# Side-chain edits in a minibinder against a Streptomyces DUF1048 domain-containing protein

Target, a DUF1048 domain-containing protein from Streptomyces: MGIQDIIEGKKQWRAHTARVKALPPDYRIVYKEMQKYLFKVGPIDLPDGPLLPGIVDFFETGAAAGKGVLELIGNDVAAFCDDLIKDAPTHADVYQASLNGGPGTAVK

Starting minibinder: QNSSAQIRALKRSLIKLRRRMKQKAKKIKRLMRRLFARLGAEEEFKEFAEWLEEDEPSEEYRRLLAQQ

This is the structural model for those sequences.
């Protein structure tokens, strides 16, 4: 990873943040709370994966169609998030698998 | 226009999201305590637990909750 990769990553994150800021208020509030949820309980590779940009793509499409955010994703934002991550390894899945690997692994 | 019902639905949905985040964070904390104890890594568990228990809402969420 070189300096050009770091500069490009900062540009991509700034562009992503600008897209979020341009969302209508109801979409922006939901997105920011979803991001917090997903960082804590979602996939372990969230920062490098396509999930967050994909959510913004979906939200931009719904907003352009004139839909409110809950009309687009339903009235249960938690259920929506859980459906998005149901097939991905989460922090809990990885930690549970490590514990199921048996007593004495890495002890000592 | 008439956004009172929409605001209430949004508040309710986001409150549920944060409650579920806290519930799942409790499960993750219990699993991590057991794993870190197995590894003898108490200091690393403290740092992880502090991050996991951080509960700072977004500025937009705070403004939403302040609306009547």
């Amino acid at each position: 990873m070189g300096i050009q990769d770091i500069i490009e990553g900062k540009k991509q994150w700034r562009a992503h943040t600008a897209r979020v800021k341009a969302l209508p208020p109801d979409y922006r509030i939901v997105y920011k709370e979803m991001q917090k949820y997903l960082f804590k309980v979602g996939p372990i590779d969230l920062p490098d994966g396509p999930l967050l940009p994909g959510i913004v793509d979906f939200f931009e499409t719904g907003a352009a169609a004139g839909k409110g955010v809950l009309e687009l994703i339903g009235n249960d934002v938690a259920a929506f998030c859980d459906d998005l991550i149901k097939d991905a390894p989460t922090h809990a899945d990885v930690y549970q698998a490590s514990l199921n690997g048996g007593p004495g692994t890495a002890v000592k | 226009q008439n956004s009172s019902a929409q605001i209430r639905a949004l508040k309710r949905s986001l409150i549920k999201l944060r409650r579920r985040m806290k519930q799942k964070a409790k499960k993750i904390k219990r699993l991590m305590r057991r794993l870190f104890a197995r590894l003898g890594a108490e200091e690393e568990f403290k740092e992880f637990a502090e991050w996991l228990e951080e509960d700072e809402p977004s500025e937009e969420y705070r403004r939403l909750l302040a609306q009547q």

All structures and effects on binding described here came from computational prediction rather than measurement.

## 1. Leu35Tyr

Leu35Tyr improved predicted binding and was carried forward. In the binder's first helix, leucine had rested against target Leu99, whereas tyrosine lay against target Tyr95 and Ser98. Its broad ring probably covered this helical surface better, although binder Ile28 lost touch with Tyr95.

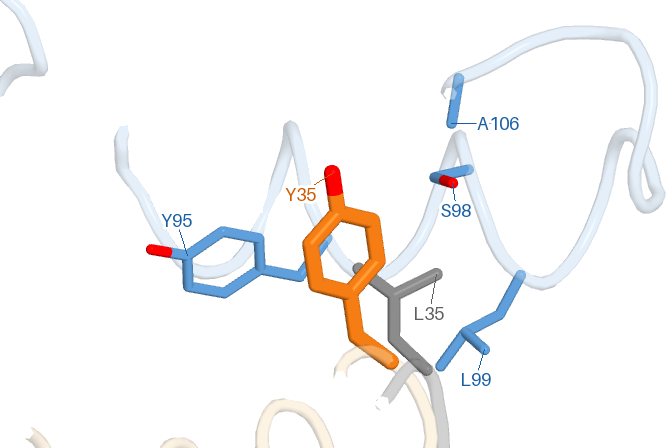
Leu35Tyr beside target Tyr95, Ser98, Leu99 and Ala106, with the old side chain gray, the new one orange and target residues blue. Dashes in these pictures mark polar contacts in a single prediction; the text follows the consensus of the predictions, so the two can differ.

## 2. Phe48Arg and Tyr61Trp

Phe48Arg with Tyr61Trp left predicted binding about unchanged, and neither was kept. Arg48, in the second helix, hydrogen-bonded to the backbone of target Lys108, where phenylalanine had made no lasting contact. In the third helix, position 61 traded target Glu33 for Ile29. Lost backbone hydrogen bonds from binder Leu52 and Glu54 to target Lys40 may have offset any gain.

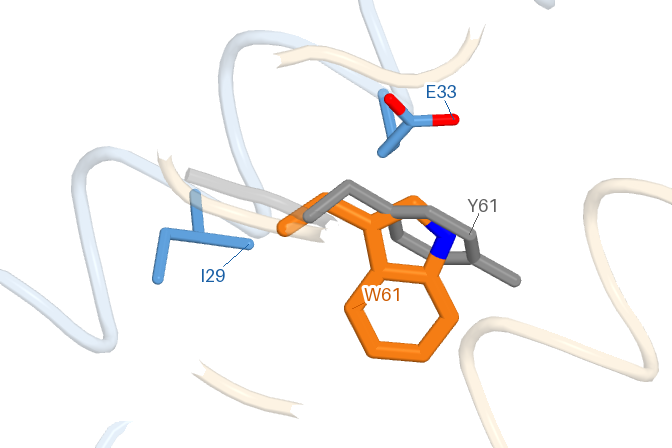
Tyr61Trp with target Ile29 and Glu33.

## 3. Leu10Phe, Arg34Met and Glu56Pro

The candidate carrying Leu10Phe, Arg34Met and Glu56Pro greatly underperformed in silico and was discarded. Phe10 extended beyond leucine's partner, target Leu70, to Asp26, Ile29, Val30 and Val69, while binder Leu64 lost Ile29. Met34 and the loop residue Pro56 preserved their predecessors' contacts. The ring may have crowded the third helix, but no edit was tested alone.

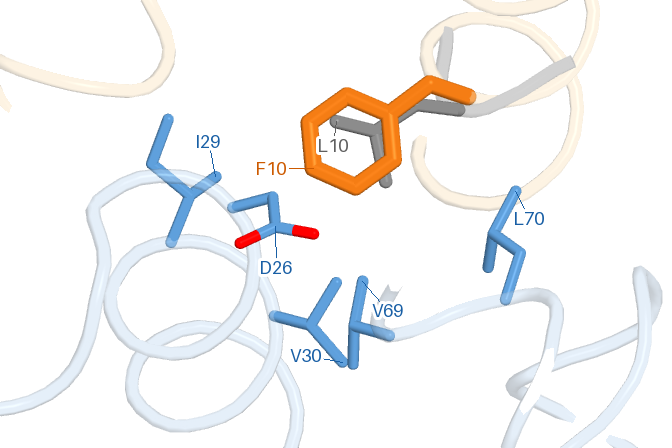
Leu10Phe among target Asp26, Ile29, Val30, Val69 and Leu70.

## 4. Lys16Arg, Leu52Met and Glu60Arg

Together, Lys16Arg, Leu52Met and Glu60Arg sharply reduced predicted binding and were dropped. Arg16 lost lysine's salt bridge to target Asp76, and Met52 retained only the backbone hydrogen bond to target Lys40. Glu60 had paired with target Arg28 and Lys32, but arginine found no stable partner, and binder Tyr61 and Leu64 also disengaged. Charge repulsion plausibly contributed.

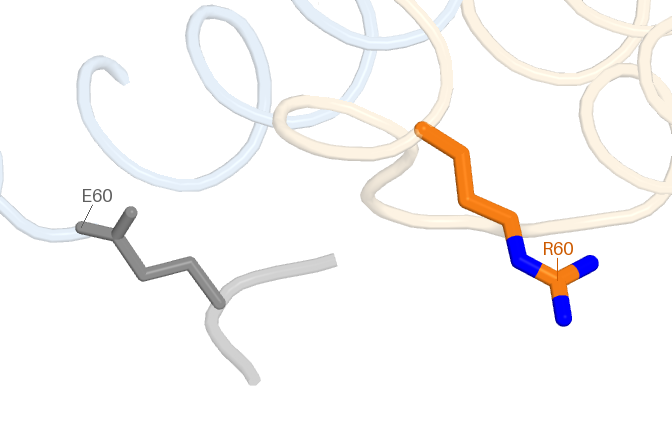
Glu60Arg, with the old binder laid onto the new pose and no target residue near enough to draw.

## 5. Leu17Val, Leu31Phe and Leu52Met

Combining Leu17Val, Leu31Phe and Leu52Met was computed to be highly unfavorable, and the set was rejected. Leu17 had sat among target Glu33, Tyr37, Val77 and Ala78, Leu31 against target Ala92 and Gln96, and Leu52 against target Lys40. The candidate could not be placed reliably, so its contacts offered no explanation.

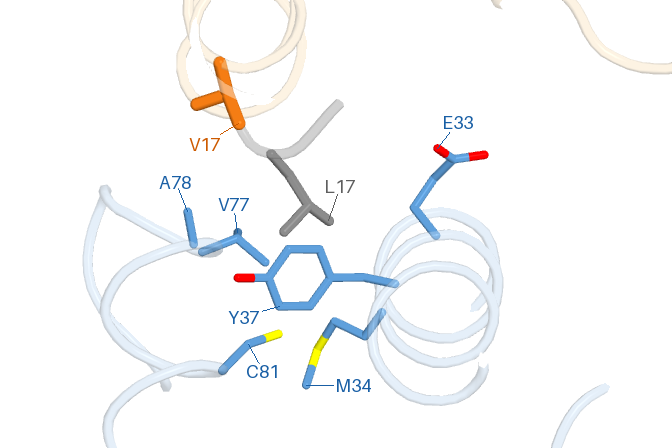
Leu17Val laid onto the earlier design's pose, with target Glu33, Met34, Tyr37, Val77, Ala78 and Cys81.

## 6. Met32Ala and Glu54Asp

With Met32Ala and Glu54Asp, the candidate outperformed the best design so far in silico and replaced it. Both shorter residues preserved their contacts, Ala32 with target Tyr95 and the loop residue Asp54 through its backbone with target Lys40. Binder Leu31 and Phe48 now reached Tyr95 too. Alanine may have made room around that ring, although the edits were not separated.

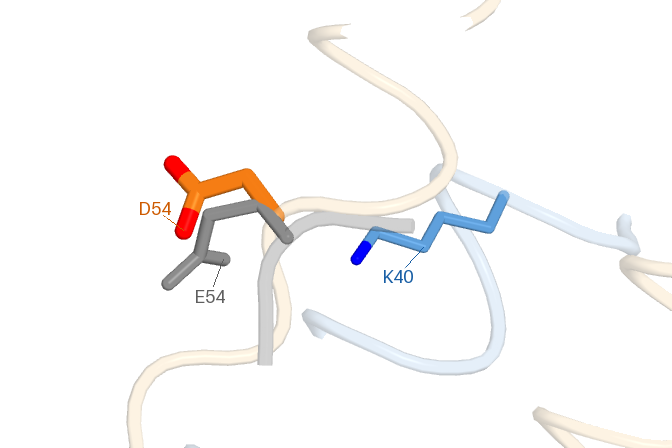
Glu54Asp next to target Lys40.

## 7. Ile28Gln

Predicted binding was essentially unchanged by Ile28Gln, which was not adopted. Midway along the first helix, isoleucine had touched target Val41. Glutamine instead met target Ala92 and hydrogen-bonded to the backbone of target Lys40. The polar bond may simply have compensated for the lost hydrophobic contact.

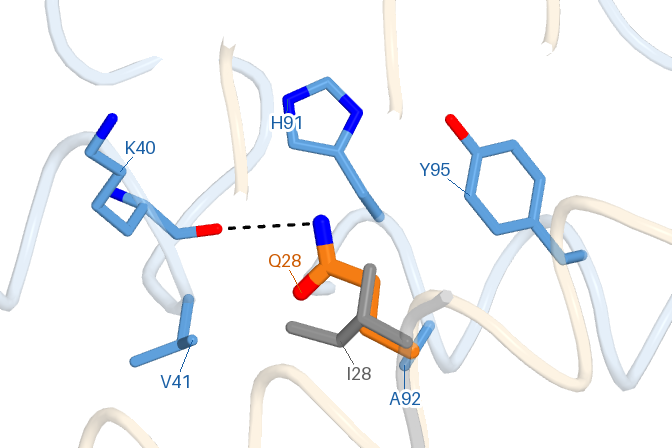
Ile28Gln with target Lys40, Val41, His91, Ala92 and Tyr95.

## 8. Phe36Tyr

Phe36Tyr was computed to be roughly neutral, so phenylalanine stayed. This first-helix residue had only grazed target Tyr95. Tyrosine made fuller contact, and binder Leu31 reached target Leu99, but these additions apparently mattered little.

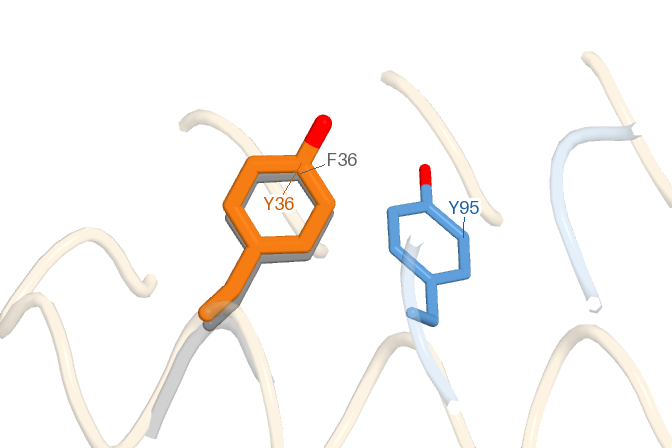
Phe36Tyr beside target Tyr95.

## 9. Trp51Glu and Glu60Thr

Trp51Glu with Glu60Thr was predicted to diminish binding greatly, and both were discarded. In the second helix, tryptophan had covered target Phe39 and Lys40, whereas glutamate scarcely reached Lys40. Thr60 still touched target Ile29 but lost the salt bridges to Arg28 and Lys32. Losing the aromatic surface, the charge pairing or both could account for the drop.

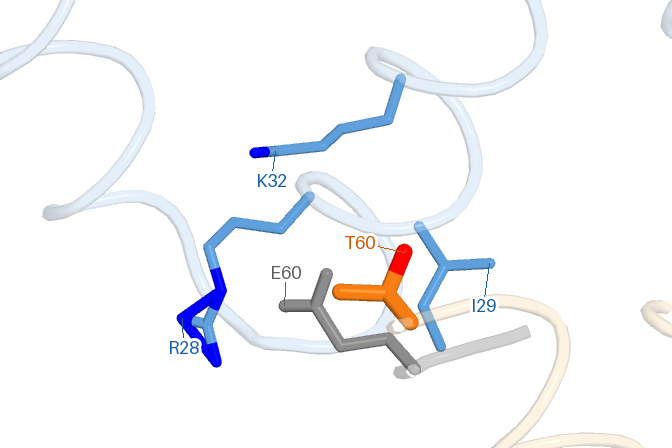
Glu60Thr near target Arg28, Ile29 and Lys32.

## 10. Ser13Thr, Lys27Arg and Phe36Met

Ser13Thr, Lys27Arg and Phe36Met, all in the first helix, jointly boosted predicted binding and gave the new best design so far. Thr13 preserved serine's hydrogen bonds to the backbone of target Asn75 and Val77 and added packing against Leu70 and Val77, presumably through its methyl group. Arg27 hydrogen-bonded to target Gln96, where lysine had lacked a consistent partner, while Met36 remained marginal. Positions 13 and 27 were the likelier contributors, though neither was isolated.

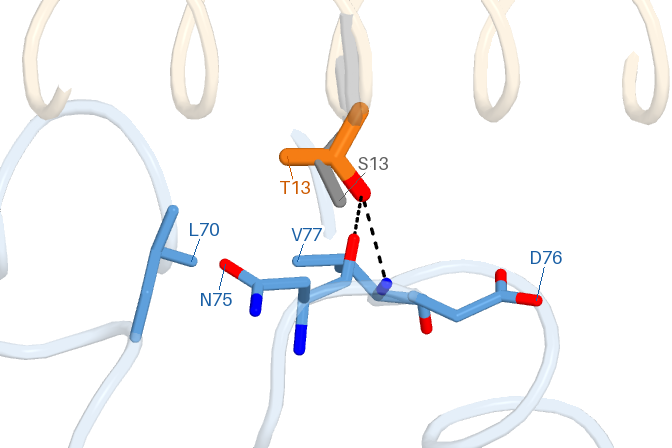
Ser13Thr with target Leu70, Asn75, Asp76 and Val77.

## 11. Leu17Phe

Leu17Phe alone caused a large fall in predicted binding and was rejected. The binder adopted another pose, in which phenylalanine made no persistent contact. The site that leucine had filled between target Glu33, Tyr37, Val77 and Ala78 was probably too tight for a rigid ring.

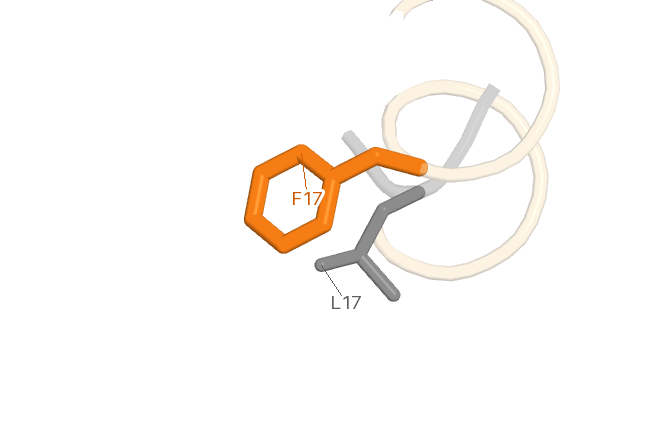
Leu17Phe, with the old binder laid onto the new pose and no target residue within drawing range.

## 12. Lys24Ile and Arg34Ile

The first-helix edits Lys24Ile and Arg34Ile underperformed in silico and were not retained. Ile24 still touched target Val41 but could not reproduce lysine's hydrogen bond to Tyr37 or salt bridge to Asp82. Ile34, like arginine, lay against target Leu99, although binder Arg38 lost its hydrogen bond to that residue's backbone. These polar losses offered a plausible explanation.

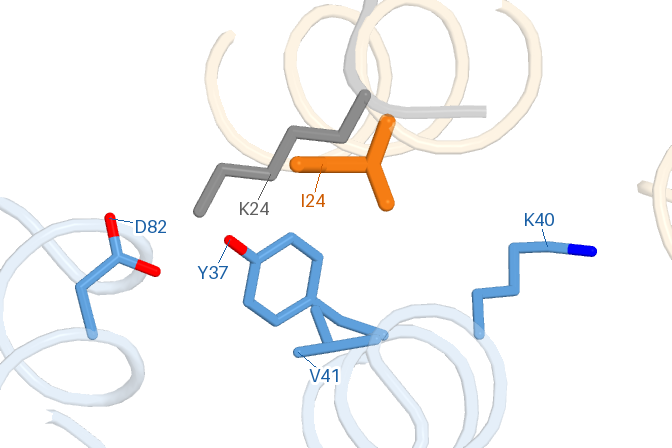
Lys24Ile among target Tyr37, Lys40, Val41 and Asp82.

## 13. Leu17Val

On its own, Leu17Val reduced predicted binding, and leucine was kept. Valine held on to target Tyr37, Val77 and Ala78 but fell short of Glu33, suggesting that it underfilled the site. The decline was milder than in candidate 5, where the accompanying edits had probably added to the cost.

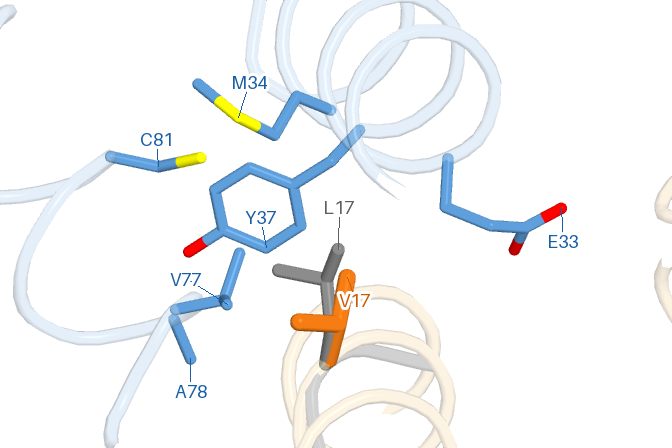
Leu17Val with target Glu33, Met34, Tyr37, Val77, Ala78 and Cys81.

## 14. Leu10Val, Met21Phe and Ile28Tyr

Leu10Val, Met21Phe and Ile28Tyr proved strongly unfavorable in the computation and were dropped. Val10 maintained contact with target Leu70, Phe21 exchanged target Lys36 for Val41, and Tyr28 left Val41 for target His91, Ala92 and Tyr95. Binder Leu14 lost target Val30. The added rings may have shifted the first helix, but the contacts did not single out a cause.

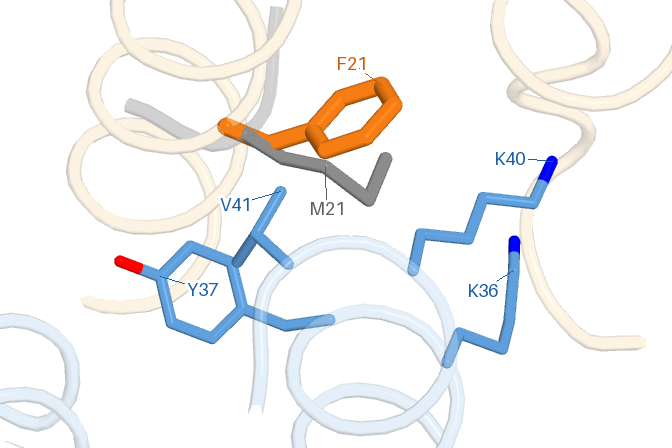
Met21Phe against target Lys36, Tyr37, Lys40 and Val41.

## 15. Arg38Asn and Leu64Ile

Predicted binding dropped steeply with Arg38Asn and Leu64Ile, and neither was adopted. Late in the first helix, arginine had hydrogen-bonded to the backbone of target Ser98 and Leu99. The binder now docked differently, with Asn38 bonded to the backbone of target Pro47 and Ile64 touching target Asp26 and Leu70 as well as Ile29. Asparagine may have been too short for the original bonds.

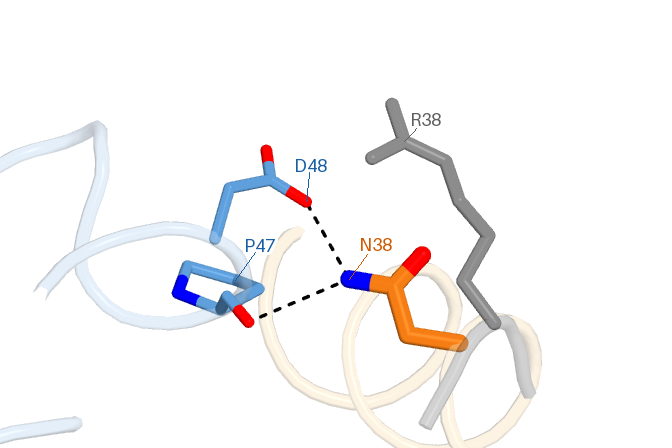
Arg38Asn near target Pro47 and Asp48, with the old binder laid onto the new pose.

## 16. Asn2His and Tyr35Met

The candidate with Asn2His and Tyr35Met underperformed by a wide margin in silico and was set aside. No trustworthy pose emerged. Asn2, near the binder's terminus, had only brushed target Asp26, whereas Tyr35 had lain against target Tyr95 and Ser98. Given candidate 1, removal of the ring was the likelier cause.

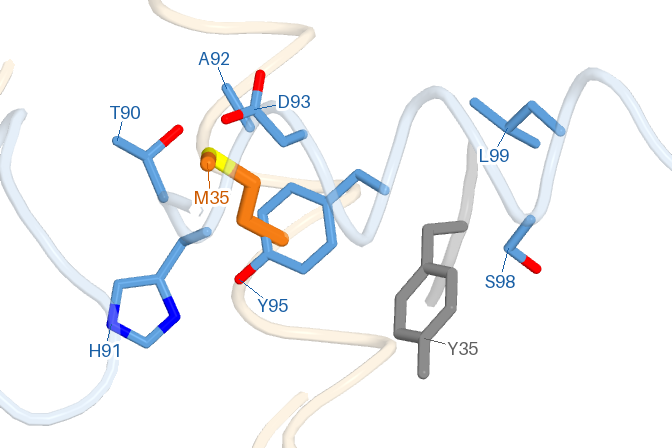
Tyr35Met laid onto the earlier design's pose, with target Thr90, His91, Ala92, Asp93, Tyr95, Ser98 and Leu99.

## 17. Leu64Ala

Leu64Ala was predicted to diminish binding severely and was rejected. Alanine still touched target Ile29, but binder Glu60 lost its salt bridge to target Lys32, and binder Leu52 its packing against target Lys40. New hydrogen bonds from binder Ser58 to target Glu33 did not compensate. Leucine's bulk and shape probably helped seat the third helix.

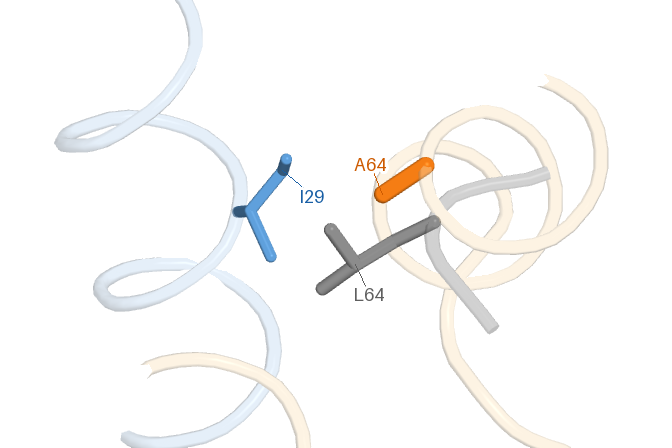
Leu64Ala beside target Ile29.

## Final design

Candidate 10 was the best overall, combining Ser13Thr, Lys27Arg, Met32Ala, Leu35Tyr, Phe36Met and Glu54Asp. Its interface was modelled with confidence, and it far outperformed the starting design in silico.

Final sequence: QNSSAQIRALKRTLIKLRRRMKQKAKRIKRLARRYMARLGAEEEFKEFAEWLEDDEPSEEYRRLLAQQ

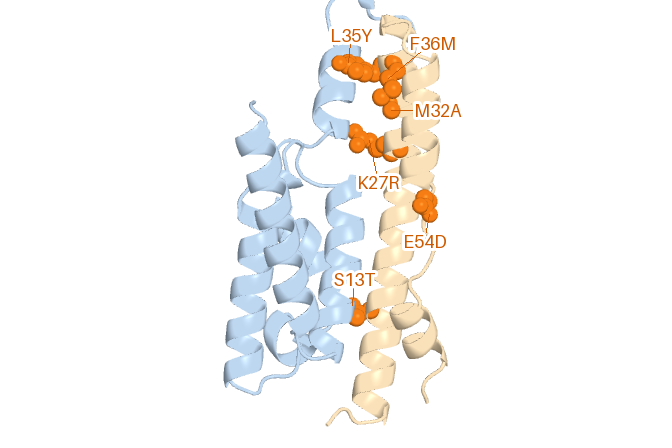
The final complex, with the target pale blue, the binder pale orange and side chains that differ from the start as orange spheres.

## What the predictions favored

Single edits gave the clearest evidence. The predictions favored leucine over both valine and phenylalanine at binder position 17, beside target Tyr37 and Val77. They preferred tyrosine to leucine at 35, against target Tyr95, and leucine to alanine at 64, against target Ile29. Binder positions 28 and 36 tolerated some variation.

Combined edits pointed less firmly to binder Thr13 against the backbone of target Asn75 and Val77, Arg27 near target Gln96, a small residue at 32 and an aromatic Trp51 over target Phe39 and Lys40. They also supported complementary charges, with binder Lys16 and Lys24 facing target Asp76 and Asp82, and binder Glu60 facing target Arg28 and Lys32. Binder Arg38 appeared to need its length to reach the backbone of target Ser98 and Leu99.

The predictions argued against breaking these polar pairings, resizing the side chain at 17 or shrinking the one at 64. Candidates that brought phenylalanine into binder positions 10, 21 or 31 also fared poorly, though always alongside other edits. Added contacts alone did not ensure better predicted binding, and the candidates that advanced all preserved the existing salt bridges.